# Fitting a minibinder to an MBL fold metallo-hydrolase

A methionine sits on a surface helix of the target, an MBL fold metallo-hydrolase from Lachnospiraceae, offering a flexible, nonpolar side chain to pack against. Around it lie other hydrophobic residues, loops and several arginines.

The target sequence is: MEINGLIIESVVVGSVGTNCYIVHKKDSEHCFVVDPGDSGDKIANYIRDQKMILDHILLTHGHFDHIQGVRDLKNAIRCEICALDVEKELLSDARMNVSAMTGRPEELEADIWLHDGQQFESAGIAMKVIHTPGHTKGSCCYFLEEQKVLFSGDTLFMESVGRADLPTGNEKELMQSVREKVLTLPSETKVFSGHGPSTSIEYEQANNPYA

The starting minibinder, 71 residues long, is: MSEEEEEAEELIAIMIYILKRMIENDEDGEDKDEIKRQYERAMEFIKENNLPEEIAEAIKKMYKRYKEKNQ

This is the structural model for those sequences.
Amino acid sequence: MEINGLIIESVVVGSVGTNCYIVHKKDSEHCFVVDPGDSGDKIANYIRDQKMILDHILLTHGHFDHIQGVRDLKNAIRCEICALDVEKELLSDARMNVSAMTGRPEELEADIWLHDGQQFESAGIAMKVIHTPGHTKGSCCYFLEEQKVLFSGDTLFMESVGRADLPTGNEKELMQSVREKVLTLPSETKVFSGHGPSTSIEYEQANNPYA
Amino acid sequence: MSEEEEEAEELIAIMIYILKRMIENDEDGEDKDEIKRQYERAMEFIKENNLPEEIAEAIKKMYKRYKEKNQ
């Protein structure tokens, strides 16, 4: 999909169906990947076949279905893992991130720890890191202000929100994050979630039961 | 209920959720082996933690329906 000068490739990975995004500016050879939840070798092969350079892996949060492709991808292509600093404990603990319950435990450490409100750049694309606790305590969204794109992870879905009953989850915080930090973004912002179809802030303001 | 019993019940609920999501996502039957391994993990966890038979029966029904649909 092309939107405001970005090319966004969406690949559904893993046995629970996670949206992995491969993102680059039109005519750029640099990309970043959001939430490589599985199939890291296949993702690496795609990037190589497109003759692209992978700058960063951006994690929205540390649950198993968003991280189980990270190790293979990083082993195949030199890149740096980015995650919000608050997610550090969950990423490093296979029980907290639920990977232990799948028989494929993962314990990760980011190369770059991001902070709430940080302006960050990857693949020539500027973004704002927004801490949106509730699904996990260290969940974040990546807001591409110039392109009007949001990677929401498991905080906001089309007509739904993430669950808040797994380790480090908190329903009150999730509702606050959705209502005060996400649904307050510019209404035309296109939302690419961790699972299911894309949506917009305008659509969810009108149609989300949790709005 | 003891702290250990509450934790085991929380963990099996998570394992059941994962299994359910795997089954729902596997429309083409391409993940049969992974789903079987997750089913077996959940059943072994129930046995090791002496969890109620009702939980085991619910999981068995879910897996049986999946197997019948993907014959």

Every structure and outcome described here comes from computation, and none has been measured.

In the starting model, the binder's first helix gathers Leu11, Ile14, Met15 and Ile18 around that methionine, target Met101. Farther along, binder Arg21 and Asn25 meet the target's Ser15–Val16 loop. From the second helix, Gln38 and Arg41 hydrogen-bond to the target backbone at Met101 and Thr102, respectively.

All swaps are in the binder. Each candidate is compared with the parent sequence, the best design so far, and its swaps carry forward only if it ranks better.

## 1. Ile18Lys and Arg41His

Together, Ile18Lys and Arg41His rank far worse. In the parent sequence, Ile18 nestles against target Phe64, Val98 and Met101, while Arg41 lies against target Thr102 and Gly103. The candidate cannot be placed reliably, so its contacts are unknown. Burying a lysine's charge in a nonpolar patch is a plausible cause, but the swaps' effects cannot be separated.

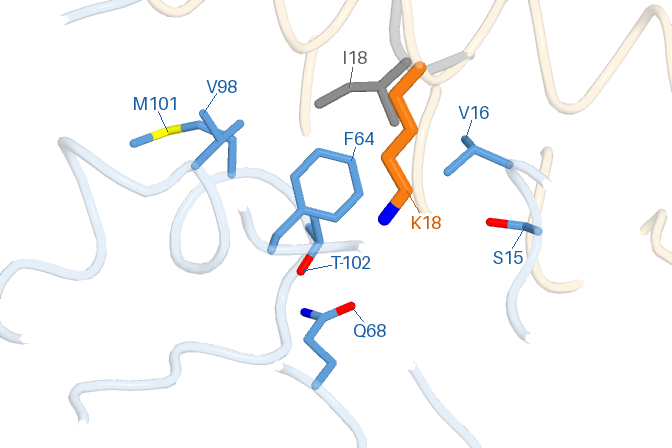
Ile18Lys is shown with the old side chain gray, the new one orange and target residues, including Phe64, Val98 and Met101, blue. Dashes in these pictures mark polar contacts in a single prediction; only those that persist from model to model count as bonds in the text.

## 2. Tyr17Lys

The calculation disfavors Tyr17Lys. On the first helix, the tyrosine rests against target Arg163. Lysine keeps that contact and adds a salt bridge to target Asp165, but brings its positive charge close to the arginine, and the repulsion may outweigh the gain. Binder Arg21 also trades its hydrogen bond to the target's Val16 backbone for a salt bridge with target Asp65.

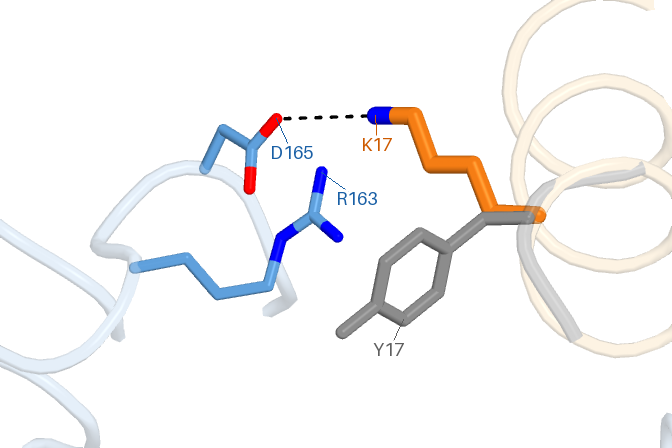
Tyr17Lys appears beside target Arg163 and Asp165.

## 3. Arg21Ile

Arg21Ile is predicted to be harmful. Isoleucine still touches target Val16, but its side chain cannot make arginine's hydrogen bond to that residue's backbone. Binder Ile18 also loses its packing against target Met101, as does binder Asn25 against target Ser15, suggesting that the branched side chain shifts how the helix sits.

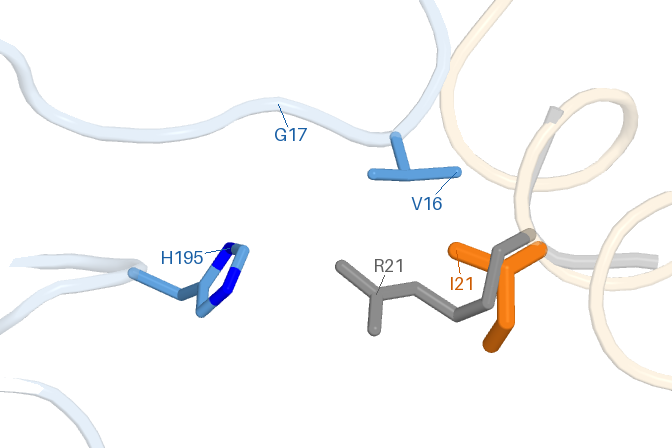
Arg21Ile is drawn with target Val16, Gly17 and His195.

## 4. Arg41Ala

With Arg41Ala, the candidate ranks worse. Arginine reaches from the second helix to target Thr102 and Gly103, whereas alanine makes no lasting contact. The packing and the hydrogen bond vanish together, so either loss could be responsible.

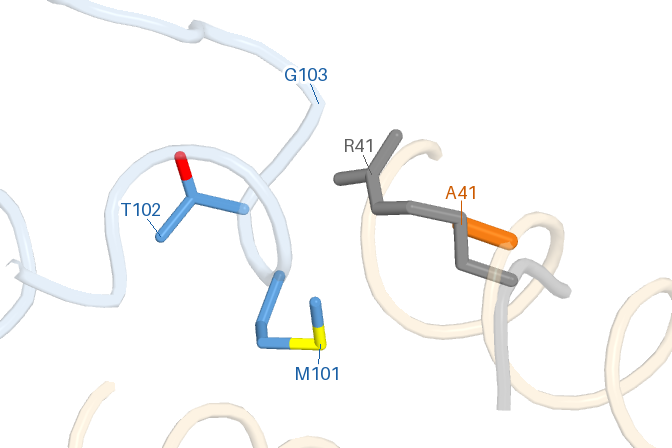
Arg41Ala is shown near target Met101, Thr102 and Gly103.

## 5. Leu11Met and Asp31Asn

The pair Leu11Met and Asp31Asn ranks better, and both swaps enter the parent sequence. Met11 retains leucine's contact with target Met101 and also reaches target Arg95, perhaps because its unbranched chain extends farther. Binder position 31, in a loop, only grazes target Ser15 before and after. The visible change is at position 11, but neither swap is tested alone.

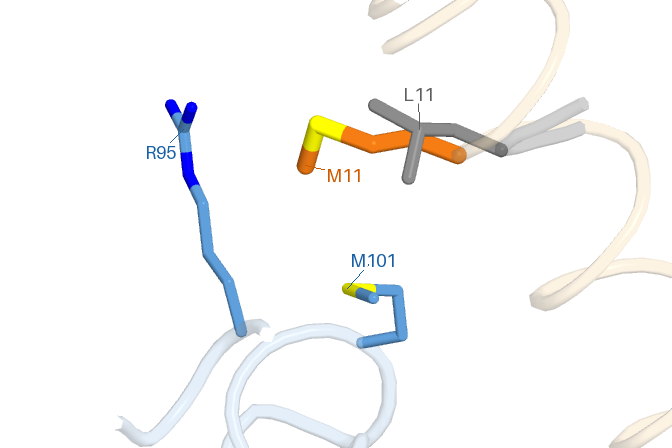
Leu11Met appears with target Arg95 and Met101.

## 6. Ile14Phe and Met22Trp

Combining Ile14Phe with Met22Trp is strongly disfavored. Ile14 ordinarily fits against target Met101 and Leu166, and Met22 against target Ser15. With both enlarged, no dependable arrangement of the complex emerges. One or both rigid rings may be too bulky for this face of the helix.

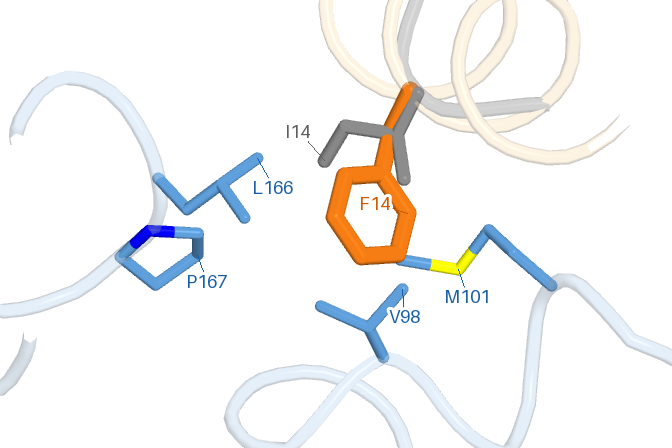
Ile14Phe is laid onto the earlier design's pose beside target Val98, Met101, Leu166 and Pro167.

## 7. Asp26Asn

Asp26Asn is predicted to be harmless, ranking about level with the parent sequence, and is not kept. Neither side chain at this loop position holds a contact with the target. Binder Asn25 and Asn31 gain hydrogen bonds to the target backbone at Gly14 and Ser15, respectively, a reminder that extra bonds in a model need not improve its rank.

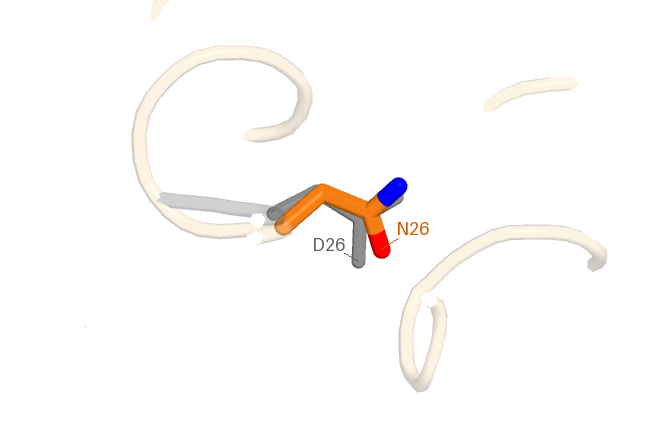
Asp26Asn is shown with no target residue near enough to draw.

## 8. Arg21Tyr

The Arg21Tyr candidate ranks far worse. In the current parent sequence, Arg21 lies against target Val16 and hydrogen-bonds to both its backbone and target His195. The tyrosine version yields no trustworthy placement. A stiff ring may simply not fit where a flexible arginine can bend.

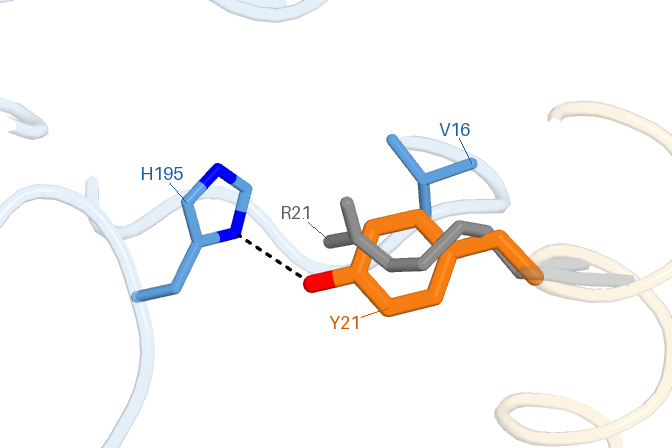
Arg21Tyr is drawn beside target Val16 and His195.

## 9. Glu7Ile and Arg41Pro

Glu7Ile with Arg41Pro is predicted to be very harmful. Glu7's salt bridge to target Arg95 disappears, as do Arg41's contacts with target Thr102 and Gly103, and neither replacement engages the target steadily. Binder Ile18 also loses touch with target Val98. Proline lacks the backbone NH that a helix relies on and may distort the second helix, though its share of the damage is unknown.

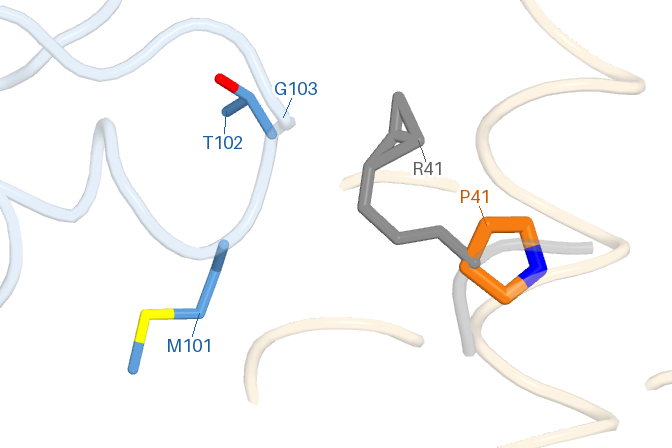
Arg41Pro appears near target Met101, Thr102 and Gly103.

## 10. Ile18Leu

Ile18Leu ranks worse than the parent sequence. Both isomers touch target Phe64, Val98 and Met101, but leucine misses the contact that Ile18 now makes with target Thr102. Added packing between binder Glu7 and target Arg95 does not make up the difference. This patch appears sensitive to shape as well as hydrophobicity.

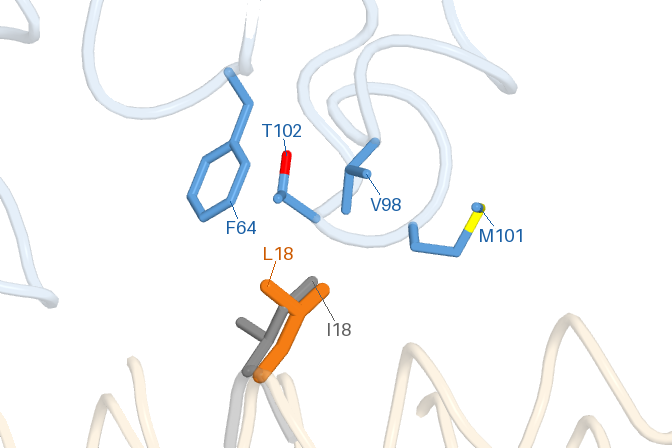
Ile18Leu is shown among target Phe64, Val98, Met101 and Thr102.

## 11. Met11Tyr and Gln38Met

Making both Met11Tyr and Gln38Met leaves the ranking essentially unchanged, so the parent sequence stands. Tyr11 covers target Arg95 and Met101 as methionine does. Met38 gives up glutamine's hydrogen bond to the target backbone and only brushes Met101 and Thr102 there. Both positions may be tolerant, or a gain at one may cancel a loss at the other.

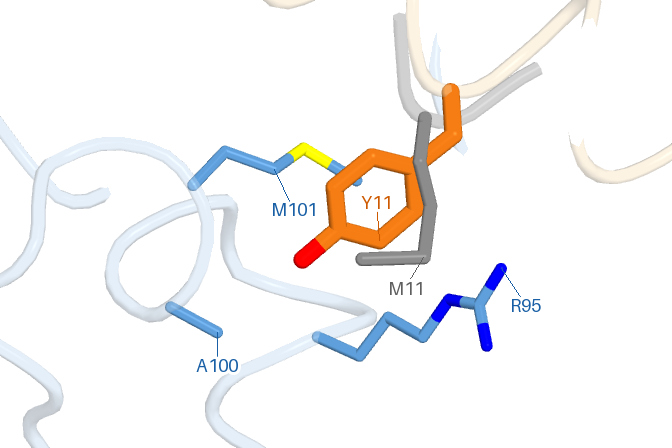
Met11Tyr is drawn with target Arg95, Ala100 and Met101.

## 12. Arg21Ala

The calculation is indifferent to Arg21Ala, and arginine stays. Alanine keeps the contact with target Val16 while losing the hydrogen bonds to its backbone and to target His195. Those bonds therefore seem dispensable, and isoleucine and tyrosine more likely suffer here from their branching or bulk.

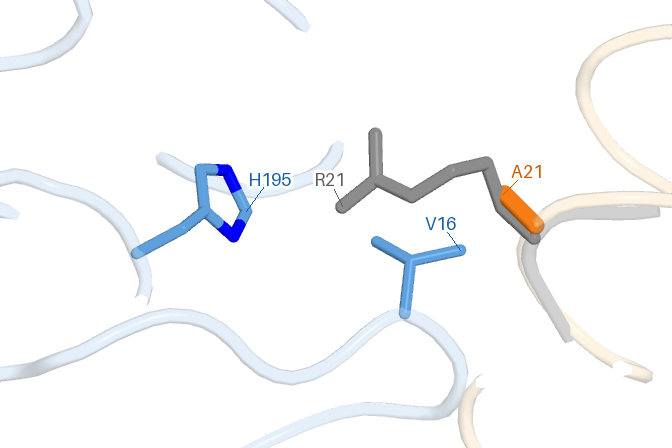
Arg21Ala appears beside target Val16 and His195.

## 13. Tyr17Ile

Tyr17Ile is predicted to be helpful and joins the parent sequence. Like tyrosine, isoleucine leans on target Arg163, while binder Arg21 loses its hydrogen bond to the target's Val16 backbone. These contacts do not explain the gain. A compact, uncharged side chain may suit the nonpolar stem of Arg163, which would also fit the lysine result.

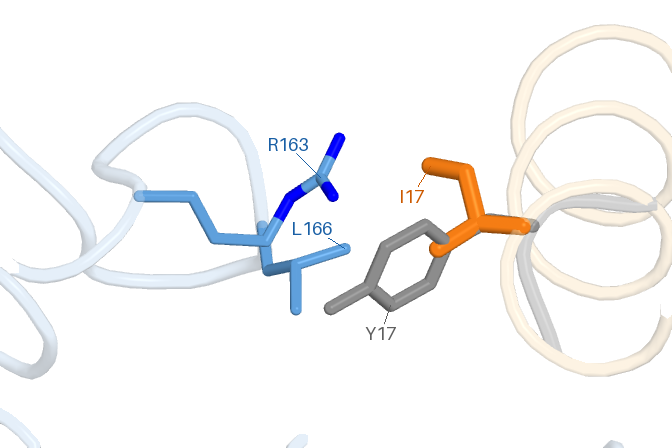
Tyr17Ile is shown with target Arg163 and Leu166.

## 14. Asn25Arg

Asn25Arg is disfavored by the calculation. Asparagine sits against target Ser15 and Val16, hydrogen-bonding to the Ser15 backbone. Arginine instead lies along target Val16 and Gly17 without that bond, and the parent sequence's salt bridge between binder Arg21 and target Asp65 is lost. A short polar side chain seems better matched to this loop.

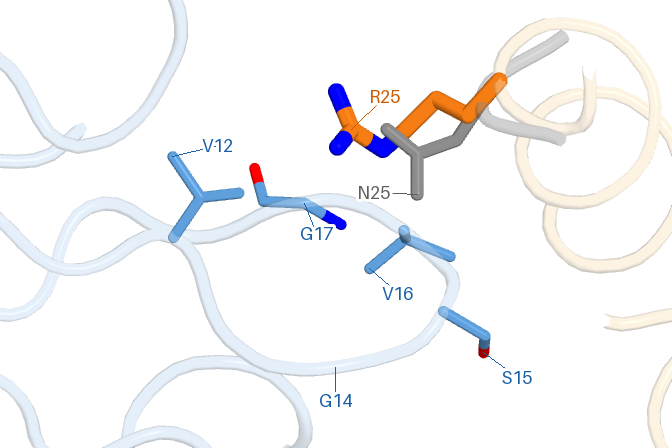
Asn25Arg is drawn with target residues including Ser15, Val16 and Gly17.

## 15. Arg41Phe

The calculation favors Arg41Phe, which is carried forward. Phenylalanine forfeits the hydrogen bond to the target's Thr102 backbone, but still covers Thr102 and Gly103 and adds Met101. Elsewhere, binder Ile14 reaches target Pro167, and binder Glu34 touches target Ser15 and forms a salt bridge with target Arg104. Taken with the alanine result, this suggests that packing matters more than hydrogen bonding at position 41.

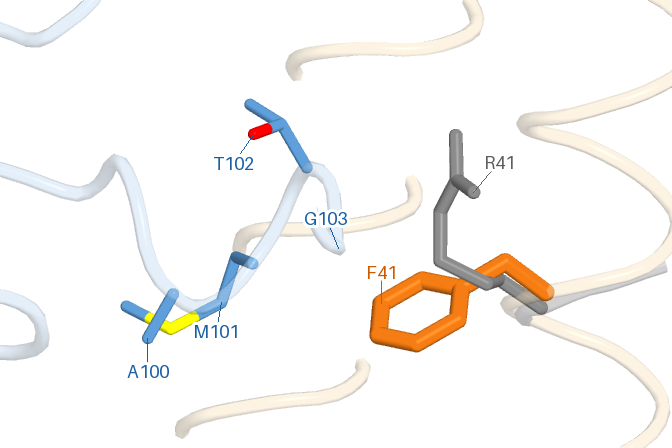
Arg41Phe appears with target Ala100, Met101, Thr102 and Gly103.

## 16. Ile17Tyr and Arg37Gln

A candidate carrying Ile17Tyr and Arg37Gln ranks worse. Tyr17 keeps the contact with target Arg163 and adds a hydrogen bond to it. On the second helix, Arg37 bonds to the target's Thr102 backbone and rests against target Arg104 despite their like charges, while glutamine does neither. Binder Met11 regains target Arg95, but the new contacts of binder Ile14 and Glu34 disappear. Candidate 13 suggests that tyrosine contributes to the decline, leaving the effect of Arg37Gln unresolved.

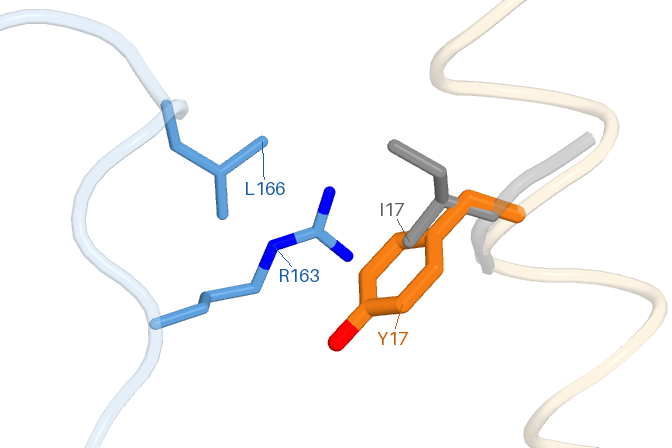
Ile17Tyr is shown beside target Arg163 and Leu166.

## The resulting design

Candidate 15 is the best overall, with the sequence: MSEEEEEAEEMIAIMIIILKRMIENDEDGENKDEIKRQYEFAMEFIKENNLPEEIAEAIKKMYKRYKEKNQ

It carries Leu11Met, Tyr17Ile, Asp31Asn and Arg41Phe, ranks far better than the start and has a confidently predicted interface.

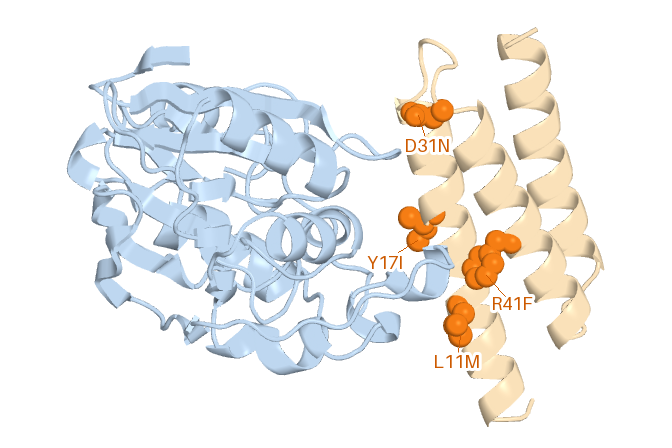
The final complex shows the target in pale blue, the binder in pale orange and the side chains that differ from the start as orange spheres.

## What this target wants from a binder

The predictions favor a nonpolar cradle around target Met101, built from binder Met11, Ile14, Met15, Ile18 and Phe41. Position 18 prefers isoleucine even over leucine, and position 41 does best with a broad aromatic side chain. At the edges, the models favor isoleucine at binder position 17 against target Arg163, and asparagine at 25 against the target's Ser15 backbone. Binder position 21 accepts flexible arginine or small alanine. The best model also pairs binder Glu7 and Glu34 with target Arg95 and Arg104, although no candidate isolates those salt bridges.

The calculations argue against lysine at binder position 17, isoleucine or tyrosine at 21, arginine at 25 and alanine at 41. Lysine at 18, large rings at 14 and 22, and proline at 41 also look risky, with the caution that each appears only alongside another swap.